# Designing a nanobody against a TusA family sulfurtransferase

The target, a TusA family sulfurtransferase from Nitrososphaerota, or possibly one domain of it: MSQEDSSIKPDKTIDMKGLLCPEPVFRTKQTIKEMNIDEILEVFADDPVAEEDIKSWINKSENELLSFNKDDKLLKFLIRKVK

The starting nanobody: EVQLVESGGGVVQPGGSLRLSCAASGFTVSKYSMYWYRQAAGIERELIASIIRSGDTDYVDSVKGRFTISRDNSENTMYLQMNSLRAEDTGLYYCARDKYLLTGDTINYKKGYQYWGQGTLVTVSS

Predicted starting complex, target first:
């Protein structure tokens, strides 16, 4: 398990452990839409499908993935709202 | 007290249409993100559509292009227009609202963090 950048303080956190596809990516999109530009969203999820779903959405939406960490099934994203 | 009451379900042939209603009380529909879910027998409840406070909508691929979510503030009601219905759309349809608004802290999307209606049954059969 790698520890990355504990100095980044998110503006919002959503914990979606226990939620299955497609809910994690759906709620990540919704949350980013309601945030302000430059705010940082922290996301937790543990559905293996969510890793690719969320990464793909971040890339397509042209928002910024600041960090991604995976420990066993636990996924953690830090996302900056750019658009 | 927050309440959600779904209606408009029924029996329809494949290719047909139905409009579901989600009548809300205890809150204003435009002030919250709201959702439609459905549940077929023996399967977990499935998120199918959302409308956020701004009015932006989103849909899962299986219903995109066939279903349209909307709301009417004067009736305090959310709707789901379902067109080109298929047998696999058969199920119990629920509307939902999250219990908490996002206010800058942590939101946990665990079981029990949503208000739900009792559901309305849609049966698509020939």
């Amino acid at each position: 398990m790698s520890q990355e950048d504990s100095s980044i303080k998110p503006d919002k956190t959503i914990d979606m452990k226990g939620l299955l596809c497609p809910e994690p990516v759906f709620r990540t999109k919704q949350t980013i839409k309601e945030m302000n530009i430059d705010e940082i969203l922290e996301v937790f999820a543990d559905d293996p499908v969510a890793e690719e779903d969320i990464k793909s959405w971040i890339n397509k939406s042209e928002n910024e993935l600041l960090s991604f960490n995976k420990d066993d099934k636990l996924l953690k994203f830090l996302i900056r709202k750019v658009k | 007290e927050v309440q959600l009451v779904e209606s408009g379900g029924g029996v329809v042939q494949p290719g047909g249409s139905l409009r579901l209603s989600c009548a809300a009380s205890g809150f204003t529909v435009s002030k919250y993100s709201m959702y439609w879910y459905r549940q077929a027998a023996g399967i977990e409840r499935e998120l199918i559509a959302s409308i956020i406070r701004s009015g932006d909508t989103d849909y899962v691929d299986s219903v995109k292009g066939r279903f349209t979510i909307s709301r009417d503030n004067s009736e305090n009601t959310m709707y789901l227009q379902m067109n080109s219905l298929r047998a696999e759309d058969t199920g119990l349809y629920y509307c939902a609202r999250d219990k908490y608004l996002l206010t800058g802290d942590t939101i946990n999307y665990k079981k029990g963090y949503q208000y739900w209606g009792q559901g309305t049954l849609v049966t698509v059969s020939s």

The site combines the target's helical surface from E23 to E34, a strand from K12 to D15, and nearby loops. The nanobody's CDR1, CDR2 and framework cover the helical surface. Its CDR3 pairs backbone to backbone with the strand and sets Y109 against target I14, M16, L19 and R27.

All structures here are computed, and every verdict on binding comes from a prediction of the interface, not a measurement. Numbering is sequential along each chain, with no antibody scheme, and residues belong to the nanobody unless marked as the target's. Each design modifies the best one so far, the incumbent, and is compared with it.

## 1. D105→N

What happens when D105→N removes a negative charge from CDR3?

Result: The mutation is predicted to be tolerated, and the incumbent stays. Both residues hydrogen-bond to target T13 backbone to backbone, which needs no side-chain charge.

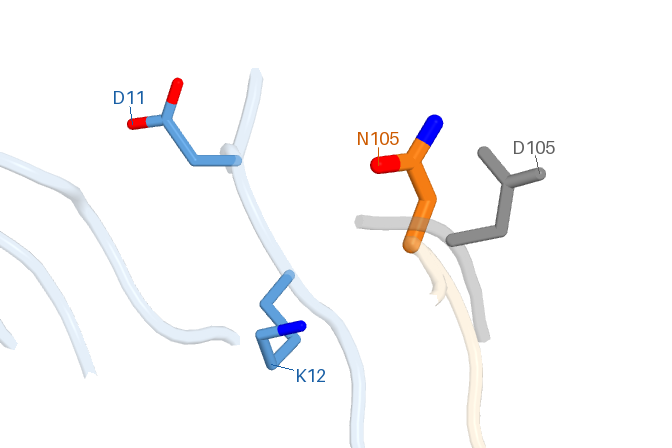
D105→N near target D11 and K12, with the old side chain gray, the new one orange and target residues blue. The close-ups each come from a single predicted structure, whose polar contacts are dashed; only those that persist from model to model count as bonds in the text.

## 2. G104→E

How does the design respond to G104→E, an added acidic side chain in CDR3?

Result: It is predicted to bind more tightly and becomes the incumbent. Glycine only grazes target K12, whereas glutamate forms a backbone hydrogen bond with it. Elsewhere, L102 meets target E34 and Y113 reaches target L19 and E23, although T106 leaves target T13. Replacing flexible glycine may steady the loop, and an acid plausibly suits the nearby lysine.

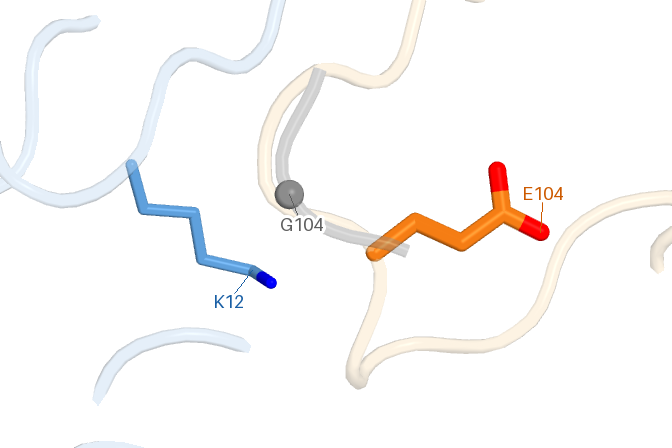
G104→E beside target K12, with the old binder laid onto the new pose.

## 3. Y109→N

What follows when Y109→N trades a CDR3 ring for a small amide?

Result: The modelled interaction gets weaker. Asparagine keeps the backbone bond to target D15 but loses tyrosine's packing against target I14, M16, L19 and R27. It is probably too small and polar for this largely nonpolar patch.

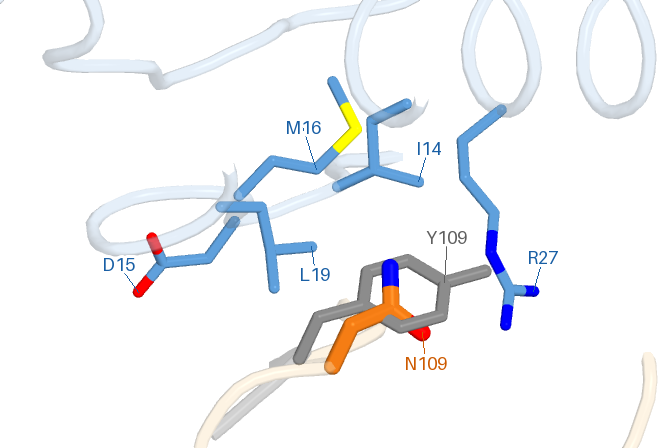
Y109→N among target I14, D15, M16, L19 and R27.

## 4. I52→R and Y109→F

How do I52→R in CDR2 and Y109→F in CDR3 fare together?

Result: The pair is predicted to be damaging. Isoleucine rests against target Q30, K33 and E34. Arginine trades the packing on target Q30 for a bond to its backbone and adds a salt bridge to target E34, while phenylalanine keeps tyrosine's contacts. These contacts do not explain the decline, and neither mutation can be singled out here.

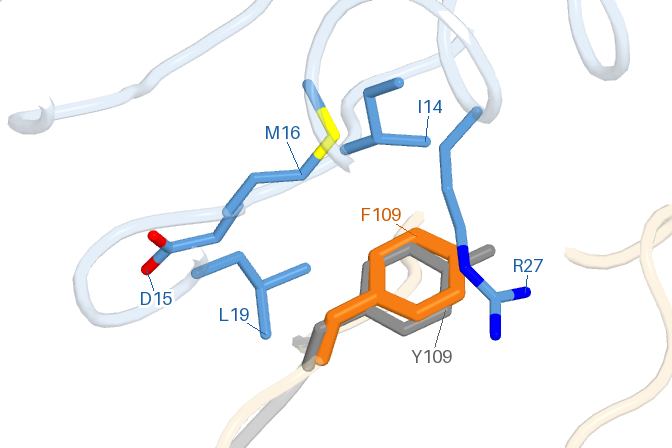
Y109→F with target I14, D15, M16, L19 and R27.

## 5. R53→T

What does R53→T, a shorter and neutral residue in CDR2, do?

Result: Predicted binding is about the same, so arginine stays. Although R53 forms a salt bridge with target E34 in the starting model, it hardly reaches that residue in this incumbent, and threonine is similarly peripheral.

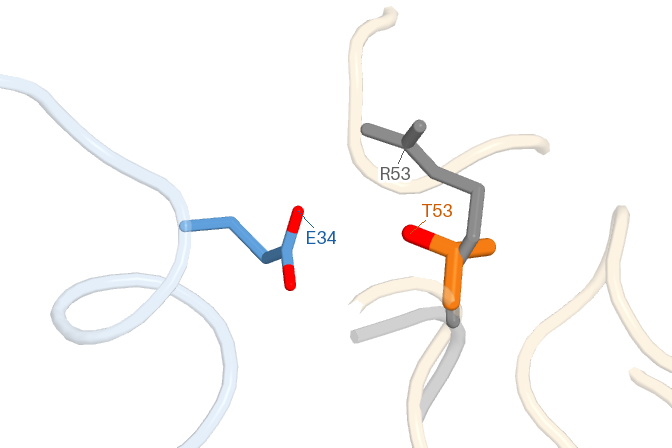
R53→T near target E34.

## 6. D58→S and T103→A

What comes of shrinking side chains with D58→S in CDR2 and T103→A in CDR3?

Result: This design is a poorer predicted binder. Serine still lies against target F26 and gains a hydrogen bond to target K33, but the salt bridge to target K29 disappears. Position 103 makes little contact either way. The lost charge pair is a plausible cause, though it is not tested alone.

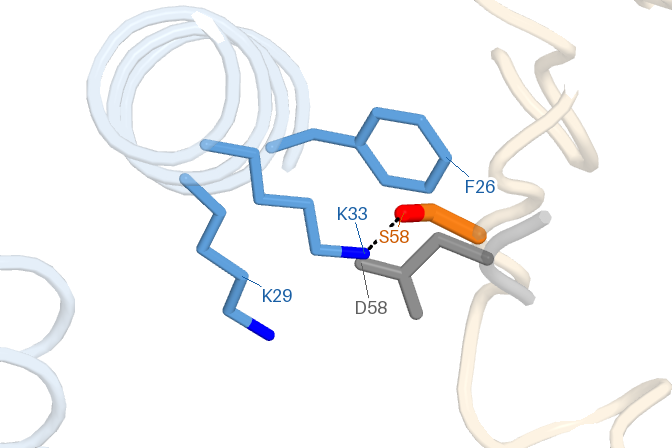
D58→S with target F26, K29 and K33.

## 7. Y109→F

What does Y109→F do by itself?

Result: The design is predicted to bind more weakly. Phenylalanine keeps the backbone bond and most of the packing but loses target I14, while Y35 loses target Q30 and Y37 no longer packs against target E23. The missing hydroxyl has no evident bonding partner, so its influence may be indirect, through how the nanobody sits.

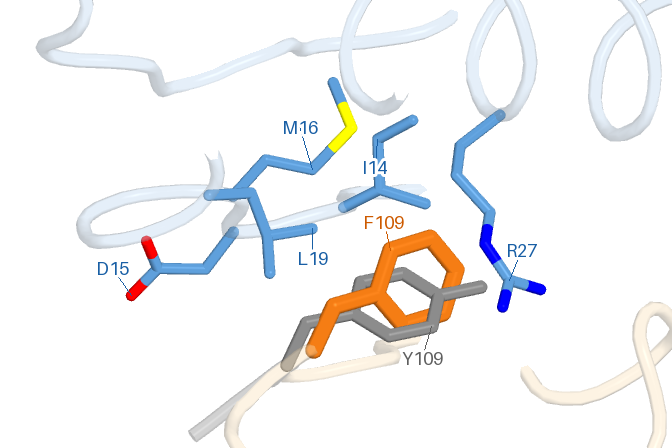
Y109→F among target I14, D15, M16, L19 and R27.

## 8. E104→Y and Y109→A

What if CDR3 gains a ring through E104→Y and gives one up through Y109→A?

Result: The modelled interaction weakens. Y104 has no stable target contact, so the bond to target K12 goes. Alanine retains only the contact with target L19, losing even the backbone bond to target D15. Either mutation could be responsible.

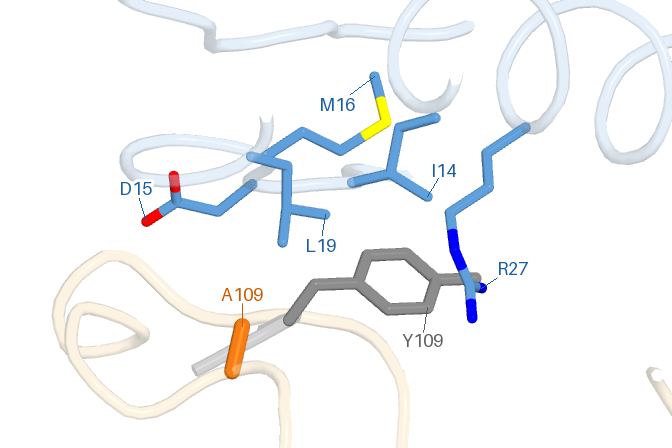
Y109→A with target I14, D15, M16, L19 and R27.

## 9. L102→P

How does CDR3 take the proline of L102→P?

Result: The mutation is predicted to be advantageous and is carried forward. Proline keeps the backbone bond to target K12 but gives up leucine's packing against target E34. R53 gains a backbone bond to target E34, and other contacts shift both ways. Because proline restricts the backbone, it may favor a loop shape that fits the site.

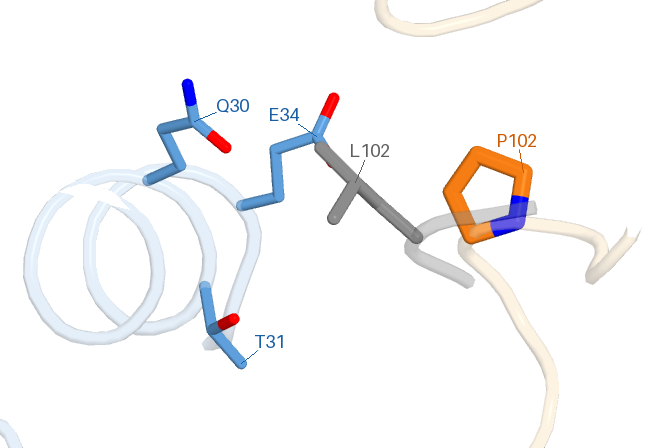
L102→P near target Q30, T31 and E34.

## 10. D105→K and Q114→Y

What is the effect of combining D105→K and Q114→Y in CDR3?

Result: The design is predicted to bind far more weakly. Lysine keeps the backbone bond to target T13, and tyrosine packs and hydrogen-bonds with target R27, which glutamine only brushes. However, R53 loses its salt bridge to target E34, and Y113 its bond to target E23. A positive charge near target K9 and K12 may be unfavorable, but the pairing leaves the cause open.

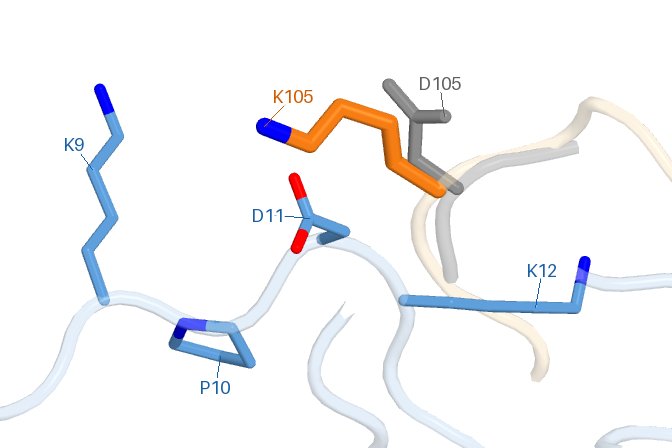
D105→K near target K9, P10, D11 and K12.

## 11. Y59→W and Y109→Q

Where do Y59→W in CDR2 and Y109→Q in CDR3 lead?

Result: They give a poorer predicted binder. Either ring at position 59 only skims target F26. Glutamine adds a hydrogen bond to target R27 but loses the packing with target I14 and L19, and backbone bonds to target K12 and T13 also go. This fits a preference for tyrosine at 109, without clearing W59.

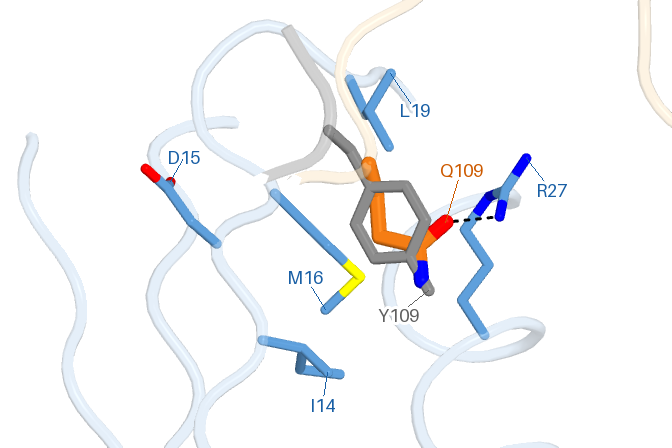
Y109→Q among target I14, D15, M16, L19 and R27.

## 12. T103→P and D105→Y

How does CDR3 respond to T103→P with D105→Y?

Result: The modelled interaction gets much weaker. Proline loses threonine's faint contact with target K12, while tyrosine keeps the bond to target T13 and adds packing against target D11. The contacts do not account for so large a drop. Proline's rigidity or tyrosine's bulk might strain the loop.

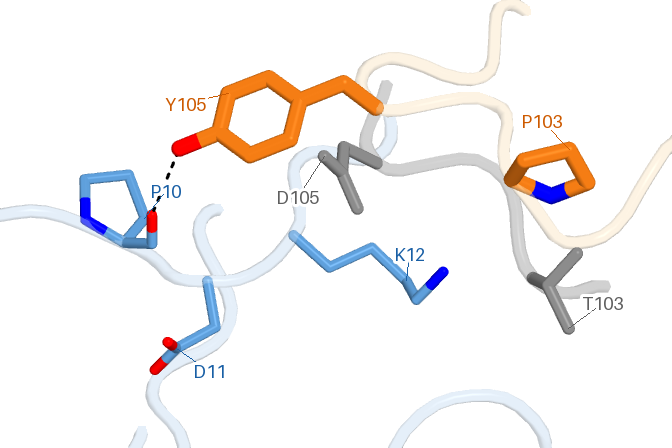
D105→Y and T103→P near target P10, D11 and K12.

## 13. D105→N

What does D105→N do now that P102 and E104 are present?

Result: It is again predicted to be tolerated, and aspartate stays. The backbone bond to target T13 persists, and the negative charge appears dispensable in both backgrounds.

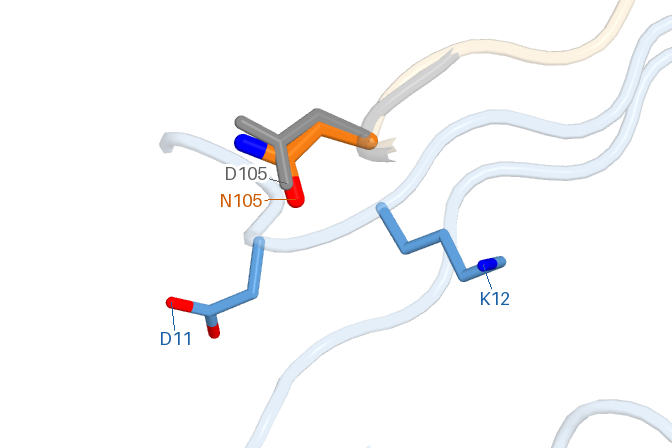
D105→N beside target D11 and K12.

## 14. Q114→N

What happens when Q114→N shortens an amide side chain late in CDR3?

Result: This design is a better predicted binder and becomes the incumbent. Asparagine hydrogen-bonds to target R27, which glutamine scarcely contacts. Y113 also settles against target R27, P102 against target E34 and I107 against target I14, though some other contacts lapse. The shorter amide may be better placed to meet the arginine.

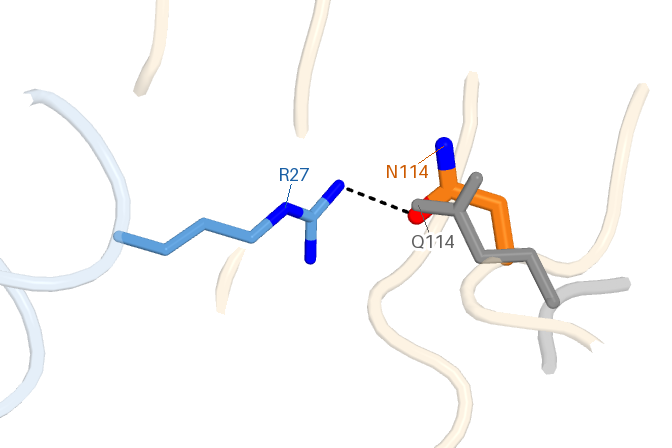
Q114→N beside target R27.

## 15. S30→D and T106→Q

How do S30→D in CDR1 and T106→Q in CDR3 affect the design?

Result: The modelled interaction gets stronger, and both mutations are kept. Before and after, position 30 has no stable target contact and position 106 only grazes target T13. The contacts do not explain the gain, and neither mutation can be credited alone.

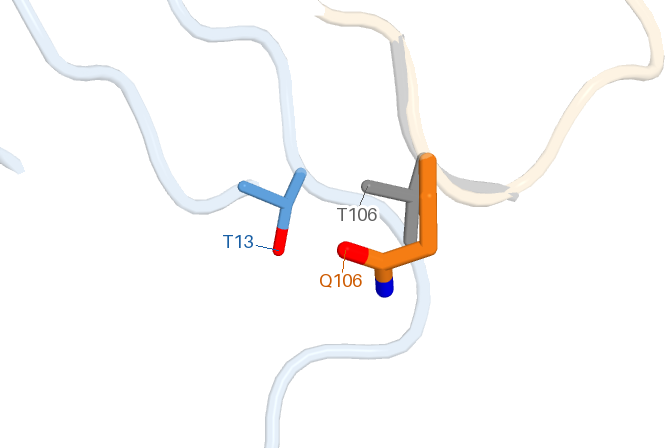
T106→Q beside target T13.

## 16. R53→E

What follows from reversing a CDR2 charge with R53→E?

Result: The mutation is predicted to be severely damaging. In this incumbent, arginine packs against target E34 and forms a salt bridge with it, while glutamate does neither. Since neutral threonine is tolerated in an earlier background, repulsion between the acids may matter more than the missing bridge.

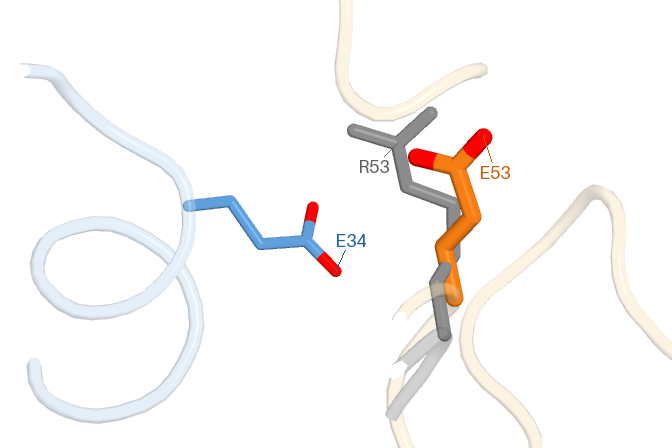
R53→E near target E34.

## 17. E104→W

What does a large aromatic side chain do in CDR3, with E104→W?

Result: The design is a far poorer predicted binder. The backbone bond to target K12 survives, but Y35 loses its hydrogen bond to target Q30 and R53 its packing with target E34. Y109 and Y113 gain contacts, so the picture is mixed. Added bulk or the loss of an acid near the target's lysine may be to blame.

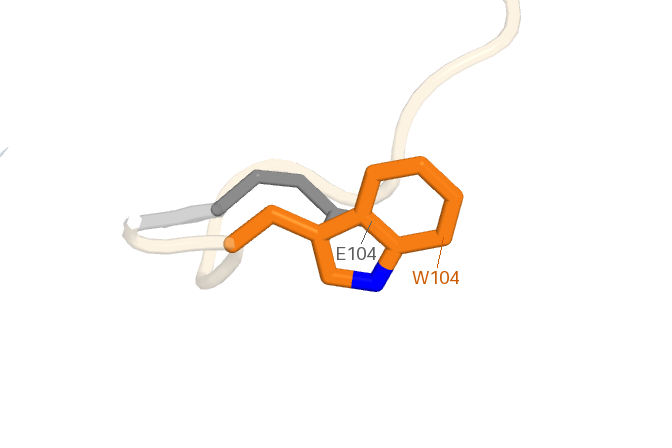
E104→W, with no target residue close enough to be drawn.

## The final design

Design 15 is the best overall and is predicted to bind far more tightly than the start. It carries S30→D, L102→P, G104→E, T106→Q and Q114→N.

Its sequence: EVQLVESGGGVVQPGGSLRLSCAASGFTVDKYSMYWYRQAAGIERELIASIIRSGDTDYVDSVKGRFTISRDNSENTMYLQMNSLRAEDTGLYYCARDKYLPTEDQINYKKGYNYWGQGTLVTVSS

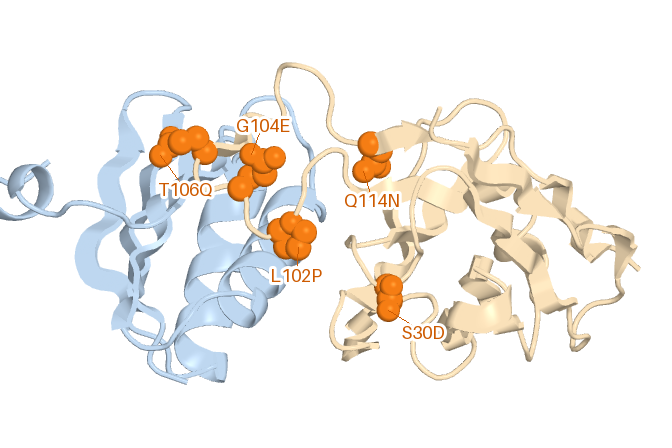
The final complex, with the target pale blue, the binder pale orange and side chains that differ from the start as orange spheres.

## What this target wants from a binder

Along the target's strand, the predictions favor a CDR3 that bonds through its backbone, with P102 and E104 meeting target K12, and D105, I107 and Y109 pairing with target T13 and D15. Proline is preferred to leucine at 102, and glutamate to glycine or tryptophan at 104. Position 105 accepts aspartate or asparagine. At 109 the predictions favor tyrosine against target M16, L19 and R27, and even phenylalanine falls short.

On the helical surface, the models place Y35, Y37, D98 and the short amide of N114 as polar partners for target R27. Nonpolar L47 and V60 cover target P22 and F26, and I52 lies against target Q30 and K33. Acidic D58 complements target K29, and basic R53 complements target E34. Several of these positions are never varied, so their support is structural only.

The predictions argue most clearly against an acid at 53, tryptophan at 104 and the replacements tried for Y109. They also strongly disfavor D105→K with Q114→Y and T103→P with D105→Y, though these are judged only as pairs.